Editing a minibinder against a Streptomyces histidine kinase

The target was a histidine kinase, or possibly one domain of it, from an unclassified Streptomyces: MVTAWEVVQSAVSEVEQYRRVAATEIEPCRIRGDFVADLSHLLAELIENALVYSGVLLPVEVYGWRELDEYCLAVVDWGIGMSPEELARANARLSGHESFLVAPTRYLGHYVAGRLTGRLGAHVELRPTEGSGITAYVGLPAAVLVEEAGVRAAT

The starting design was a 66-residue minibinder: QIFIRLVDKASRELEAEYPDEVYELIEKFLESGDKYSTLRFKDYTVFLSYKEYNGQRYVSVFAKKN

The predicted pose of the binder on its target:
Amino acid sequence: MVTAWEVVQSAVSEVEQYRRVAATEIEPCRIRGDFVADLSHLLAELIENALVYSGVLLPVEVYGWRELDEYCLAVVDWGIGMSPEELARANARLSGHESFLVAPTRYLGHYVAGRLTGRLGAHVELRPTEGSGITAYVGLPAAVLVEEAGVRAAT
Amino acid sequence: QIFIRLVDKASRELEAEYPDEVYELIEKFLESGDKYSTLRFKDYTVFLSYKEYNGQRYVSVFAKKN
Repeated sequence: MVTAWEVVQSAVSEVEQYRRVAATEIEPCRIRGDFVADLSHLLAELIENALVYSGVLLPVEVYGWRELDEYCLAVVDWGIGMSPEELARANARLSGHESFLVAPTRYLGHYVAGRLTGRLGAHVELRPTEGSGITAYVGLPAAVLVEEAGVRAAT
Repeated sequence: QIFIRLVDKASRELEAEYPDEVYELIEKFLESGDKYSTLRFKDYTVFLSYKEYNGQRYVSVFAKKN
């Protein structure tokens, strides 16, 4: 059994600048084992992107919470953000709808993230953080989660 | 009709401290039509998300006190 917190910690361990990452508000949720590696790699790519667009003294923050039958993760930076054009291109790469005719290798991480998103059946979306910065949202469908087997919550 | 979910302890504290303001943030979020929003309000970071589930509409509030 692997929790969302453990997957986030695994992703953080993949990044060189892990000391700039704060991940203290991750709600408990169990992730199916066959999706753990893909999710960890996806989060690592998103965290590395956030570190690139953030100031060197600003933390990258990771949050997670239950969204009814789904689970939402957010990778937040408070940095310089992206132009609307840069944001649209990044979201296109993450969606997997990018052309292969001319694909600079420096964006390979975005294409990898797009493929991982597809394998997870996840929804990944970059949006401006109100004020300054970028928030990457990852919506994990019920199929990625381990459902608690009919055990009550509040007895 | 919209169901409001205050997902964590911090979001419940935020709503208790600033009830009118939290409902104003939710109303604004619903009007935007966005699925997600991240903002700062007072000494909190606030996440809003919208989801339809079993024929009902939900807005979830998750927060962190900075």

The site lay across the target's strands and adjoining loops. Target Y63, W65, A74, V76, W78 and Y137 offered an aromatic and nonpolar surface, accompanied by the acidic E25 and E27, the mostly acidic stretch from E67 to E70, and the segment from H123 to E130.

All structures and binding outcomes here were predicted from computed models, and none was measured. Each variant was made from the best design so far, the incumbent, and its edits were carried forward only if it ranked higher.

The first variant, S49D+K51L, changed the binder's third strand. S49 had hydrogen bonded to target E67, while K51 lay against target L68 and formed salt bridges with D69 and E70. The pair left the design a weaker predicted binder, with no reliable bound arrangement. Adding an acid and removing a positive charge beside an acidic patch probably caused repulsion, though neither edit was isolated.

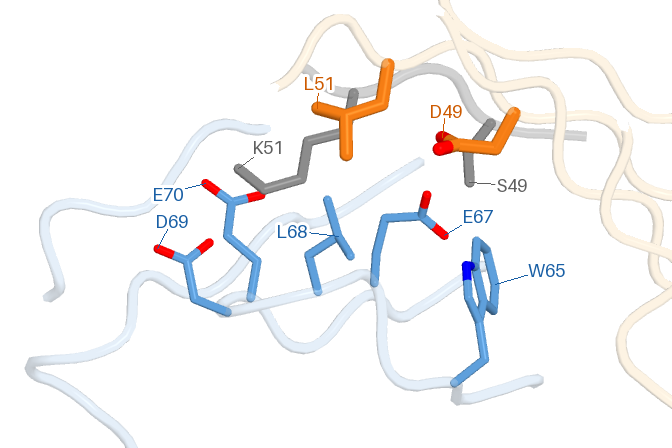
S49D+K51L near target W65 and E67 to E70, with old side chains gray, new ones orange and target residues blue. Here and below, any dashes link polar atoms that lie close in one sampled model; some don't hold up in repeat predictions, and the text doesn't count them.

T38V replaced a second-strand threonine that touched target T129 and hydrogen bonded to T135 and Y137. With this edit, the design was predicted to bind about as strongly. Valine lost the hydroxyl's bonds but kept the packing and the backbone bonds to target E130 and Y137, suggesting that shape and backbone position mattered more here than the hydroxyl.

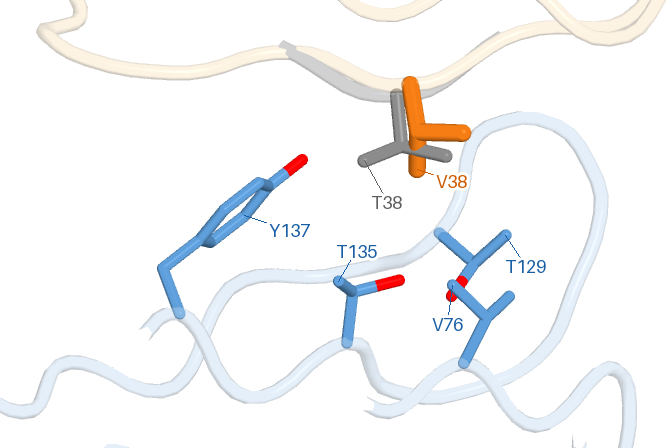
T38V among target V76, T129, T135 and Y137.

V7T+Y36E altered a loop valine resting on target W65 and a second-strand tyrosine lying against target C72, H123 and Y137. When it was applied, predicted binding went down, and the binder could not be placed with confidence. Both edits made packing residues more polar, which plausibly raised the cost of burying them.

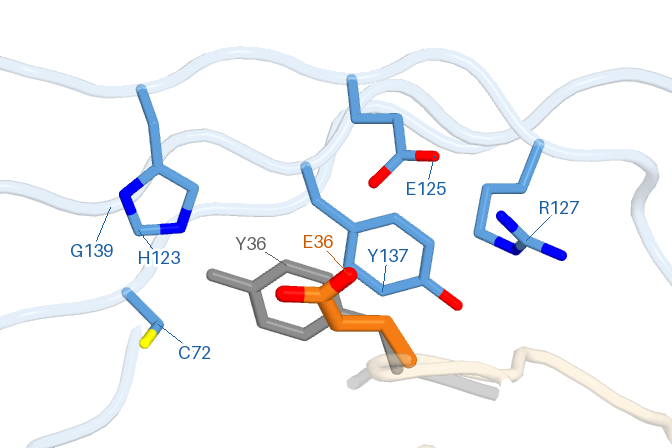
Y36E beside target C72, H123, E125 and Y137.

D34N+L39F changed a loop aspartate that formed a salt bridge with target R127 and a second-strand leucine that touched target E130. It left the design a stronger predicted binder and became the incumbent. N34 hydrogen bonded to target R127, and F39 stayed against E130. The broader ring may have packed better, but the contacts did not reveal which edit helped.

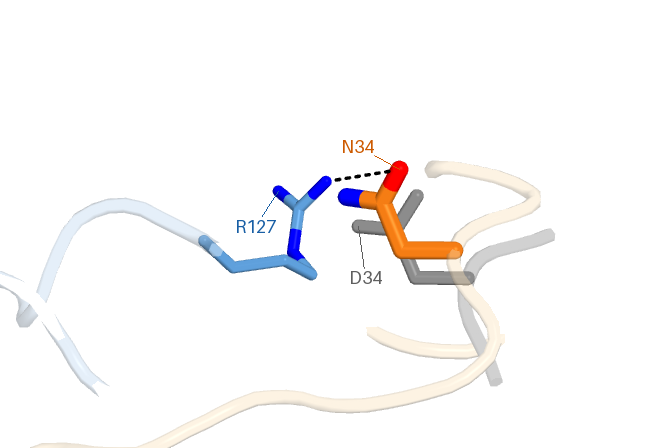
D34N next to target R127.

R5W+N34Y replaced a first-strand arginine touching target L68 and the asparagine bonded to target R127. So edited, the design was expected to bind about as strongly. W5 lay against target R66 and E67, and Y34 touched R127 without a hydrogen bond. New packing may have balanced what was lost.

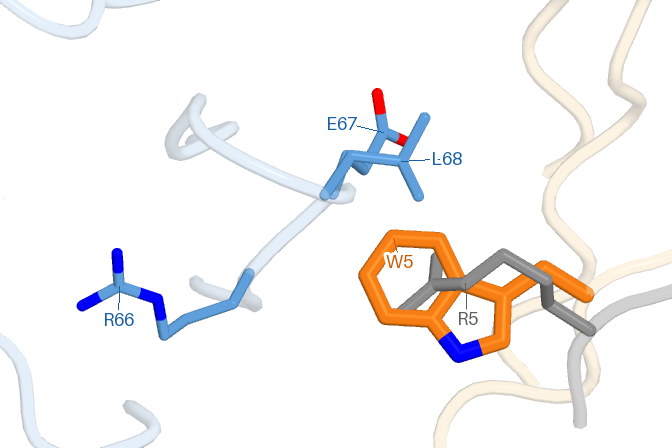
R5W alongside target R66, E67 and L68.

F39E+Y58R exchanged two binder rings, F39 against target E130 and the fourth-strand Y58 against target L68. Predicted binding went down sharply, and no dependable complex emerged. Glutamate may have been repelled by target E130, and arginine may have covered the leucine poorly. Either or both could have been responsible.

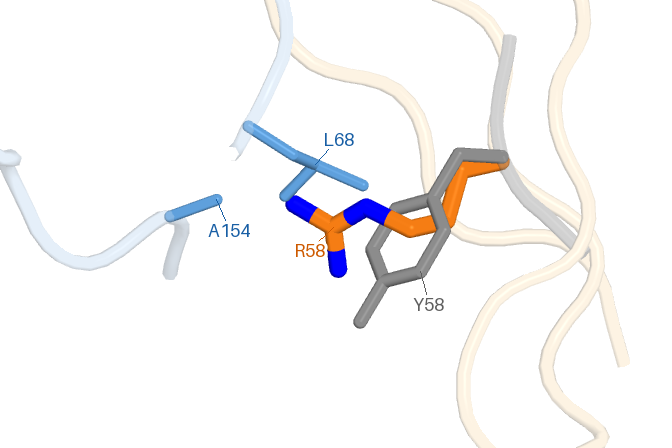
Y58R with target L68 and A154.

Y50H changed a third-strand residue that only grazed target E67. It left the design about as good a binder in the prediction. Histidine made similarly marginal contact, so this side chain probably contributed little to the interface.

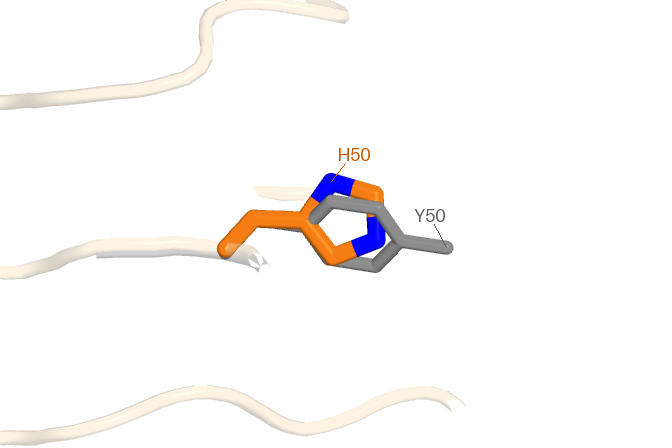
Y50H, with no target residue near enough to draw.

S49R replaced the binder serine that hydrogen bonded to target E67. With this edit alone, the design was predicted to bind less strongly, and its placement became uncertain. Although arginine complemented the nearby acids in charge, it may have been too long for the space beside target W65 and E67.

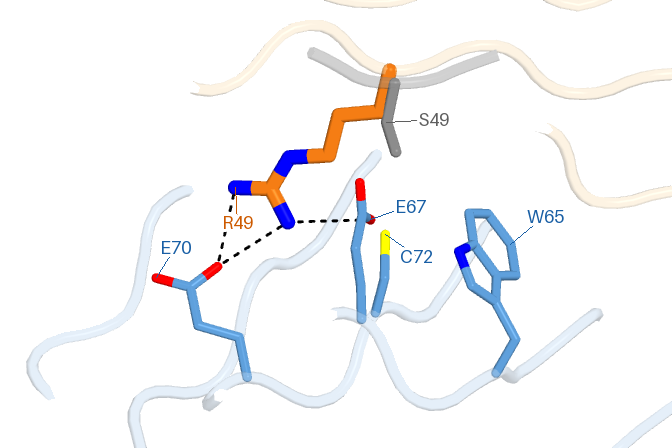
S49R amid target W65, E67, E70 and C72.

K35Y+T45Y substituted tyrosines for a loop lysine touching target H123 and a third-strand threonine touching target W78. Modelled binding fell steeply, leaving no trustworthy contacts to inspect. A large ring might have crowded target W78, or the lost positive charge might have mattered on this acidic surface.

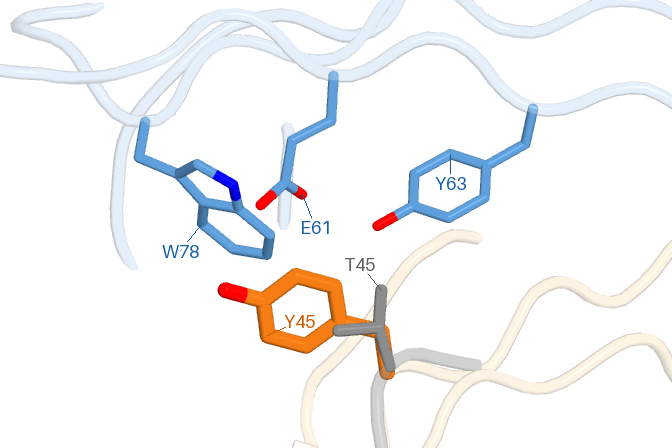
T45Y near target E61, Y63 and W78.

K28R altered a residue in the binder's second helix that had no lasting contact with the target. It left predicted binding essentially unchanged. Arginine found no steady partner either, consistent with a conservative exchange outside the interface.

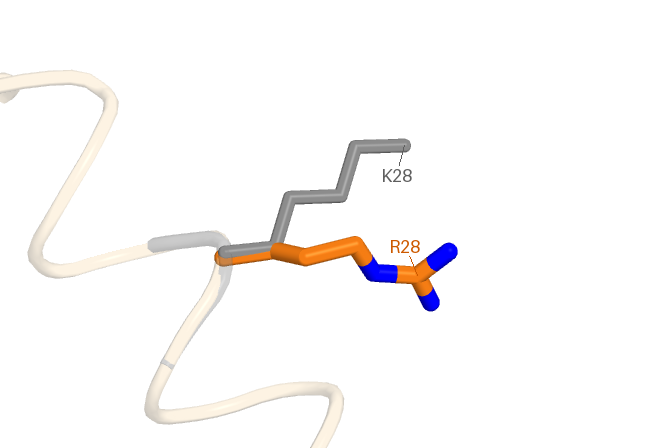
K28R, with no target residue within drawing range.

R5N+F39W changed the binder residues lying against target L68 and E130, respectively. The edited design was expected to bind about as well. N5 made no consistent contact, while W39 remained on target E130. Position 5 therefore seemed tolerant in this background, and position 39 appeared to have room for a larger ring.

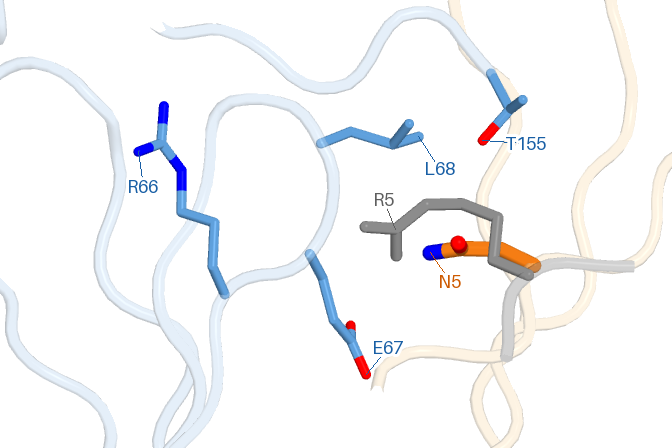
R5N with target R66, E67 and L68.

N34V+Y53E replaced the asparagine bonded to target R127 and a third-strand tyrosine covering target L68 and D69. With both applied, predicted binding dropped, and no convincing bound structure was found. Valine could not supply the side-chain hydrogen bond, and glutamate beside target D69 probably traded packing for repulsion.

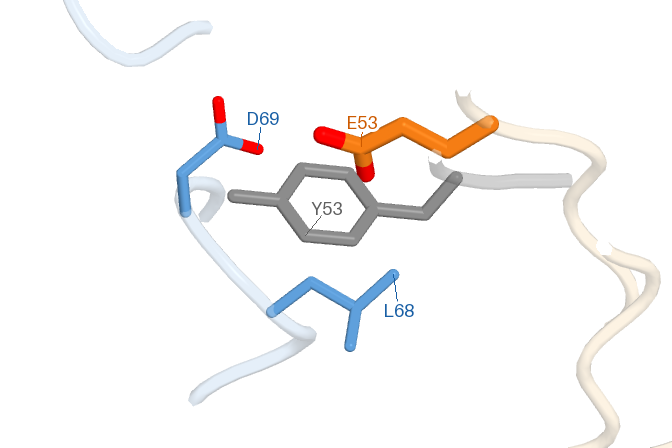
Y53E beside target L68 and D69.

K64H changed a fourth-strand lysine resting against target E25 and Y63. It made the design a stronger predicted binder and joined D34N+L39F in the incumbent. Histidine kept both contacts, reached target T24 and hydrogen bonded to E25. The lysine had formed no salt bridge there, so a compact ring able to pack and hydrogen bond probably offered more than its flexible charge.

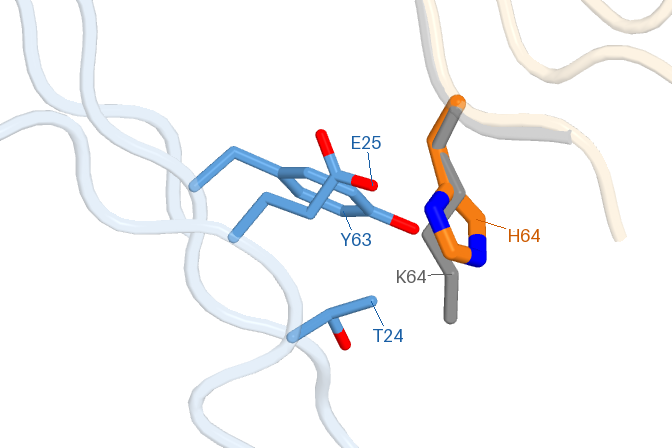
K64H against target T24, E25 and Y63.

K35R+S49V edited the lysine on target H123 and the serine bonded to target E67. With this pair, the design was predicted to bind far more strongly, and it became the incumbent. R35 kept its packing and added a salt bridge to target E70, while V49 rested against E67. Elsewhere, binder R5 gained a salt bridge with target E67, and binder F47 reached target Y137. Arginine's reach may have helped, as may valine's compact, uncharged shape and preference for strands, but their contributions were not separated.

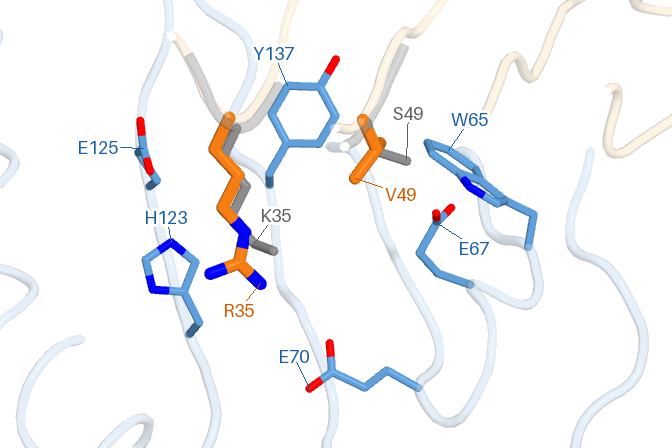
K35R+S49V among target W65, E67, E70 and H123.

T38V+F39L changed neighbors on the second strand, where T38 hydrogen bonded to target T135 and Y137 and F39 lay on target E130. Predicted binding went down. V38 made backbone bonds but lacked the hydroxyl's, and L39 still touched target E130. Since T38V alone had been neutral, loss of the ring was a plausible cause, although the hydroxyl might have mattered more in this newer incumbent.

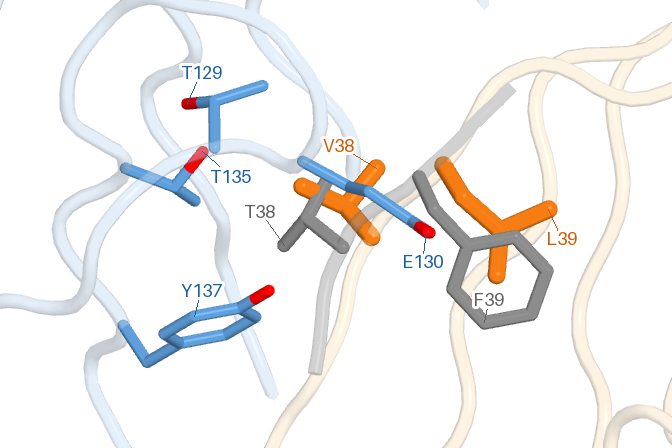
T38V+F39L beside target T129, E130, T135 and Y137.

R40K replaced a second-strand arginine lying against target W78. It left the design a weaker predicted binder. Lysine still touched the tryptophan, but the salt bridge from binder R35 to target E70 disappeared, a remote change the contacts did not explain. Arginine's flat guanidinium group may also have suited the ring better than lysine's amine.

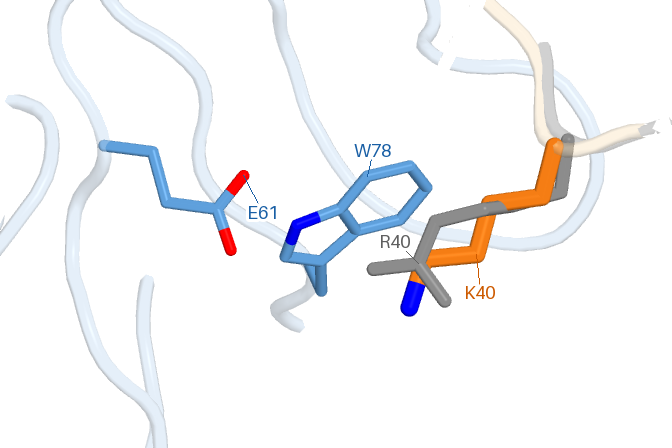
R40K near target E61 and W78.

The best design overall carried D34N+K35R+L39F+S49V+K64H and was predicted to bind far better than the start, with a confidently modelled interface: QIFIRLVDKASRELEAEYPDEVYELIEKFLESGNRYSTFRFKDYTVFLVYKEYNGQRYVSVFAHKN

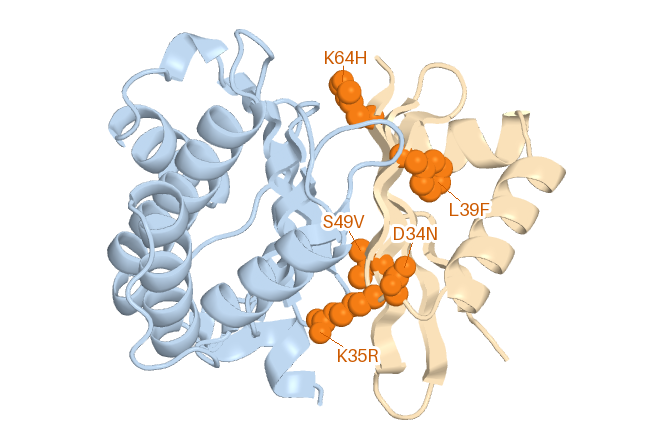
The final complex, with the target pale blue, the binder pale orange and side chains that differ from the start as orange spheres.

Taken together, the predictions favored a binder that covered the target's strands with aromatic and nonpolar side chains. Binder F47 and F62 lay over target Y63 and W65, although neither was tested by editing. Binder Y36 covered target H123 and Y137, Y53 and Y58 covered target L68, and a ring at binder position 39 suited target E130. Binder position 38 supplied a backbone hydrogen bond to that same glutamate.

Around this surface, the predictions favored binder R35 and K51 facing the target's D69 and E70 patch, arginine at position 40 against target W78, and histidine at position 64 by target E25. The best design also had asparagine at position 34 and a small, uncharged valine at 49. The predictions disfavored arginine at 49 and lysine at 40, so positive charge alone was not enough. On the less certain evidence of paired edits, they also argued against bulk at binder position 45, new acids beside the target's acids, and replacing interface rings with charged side chains.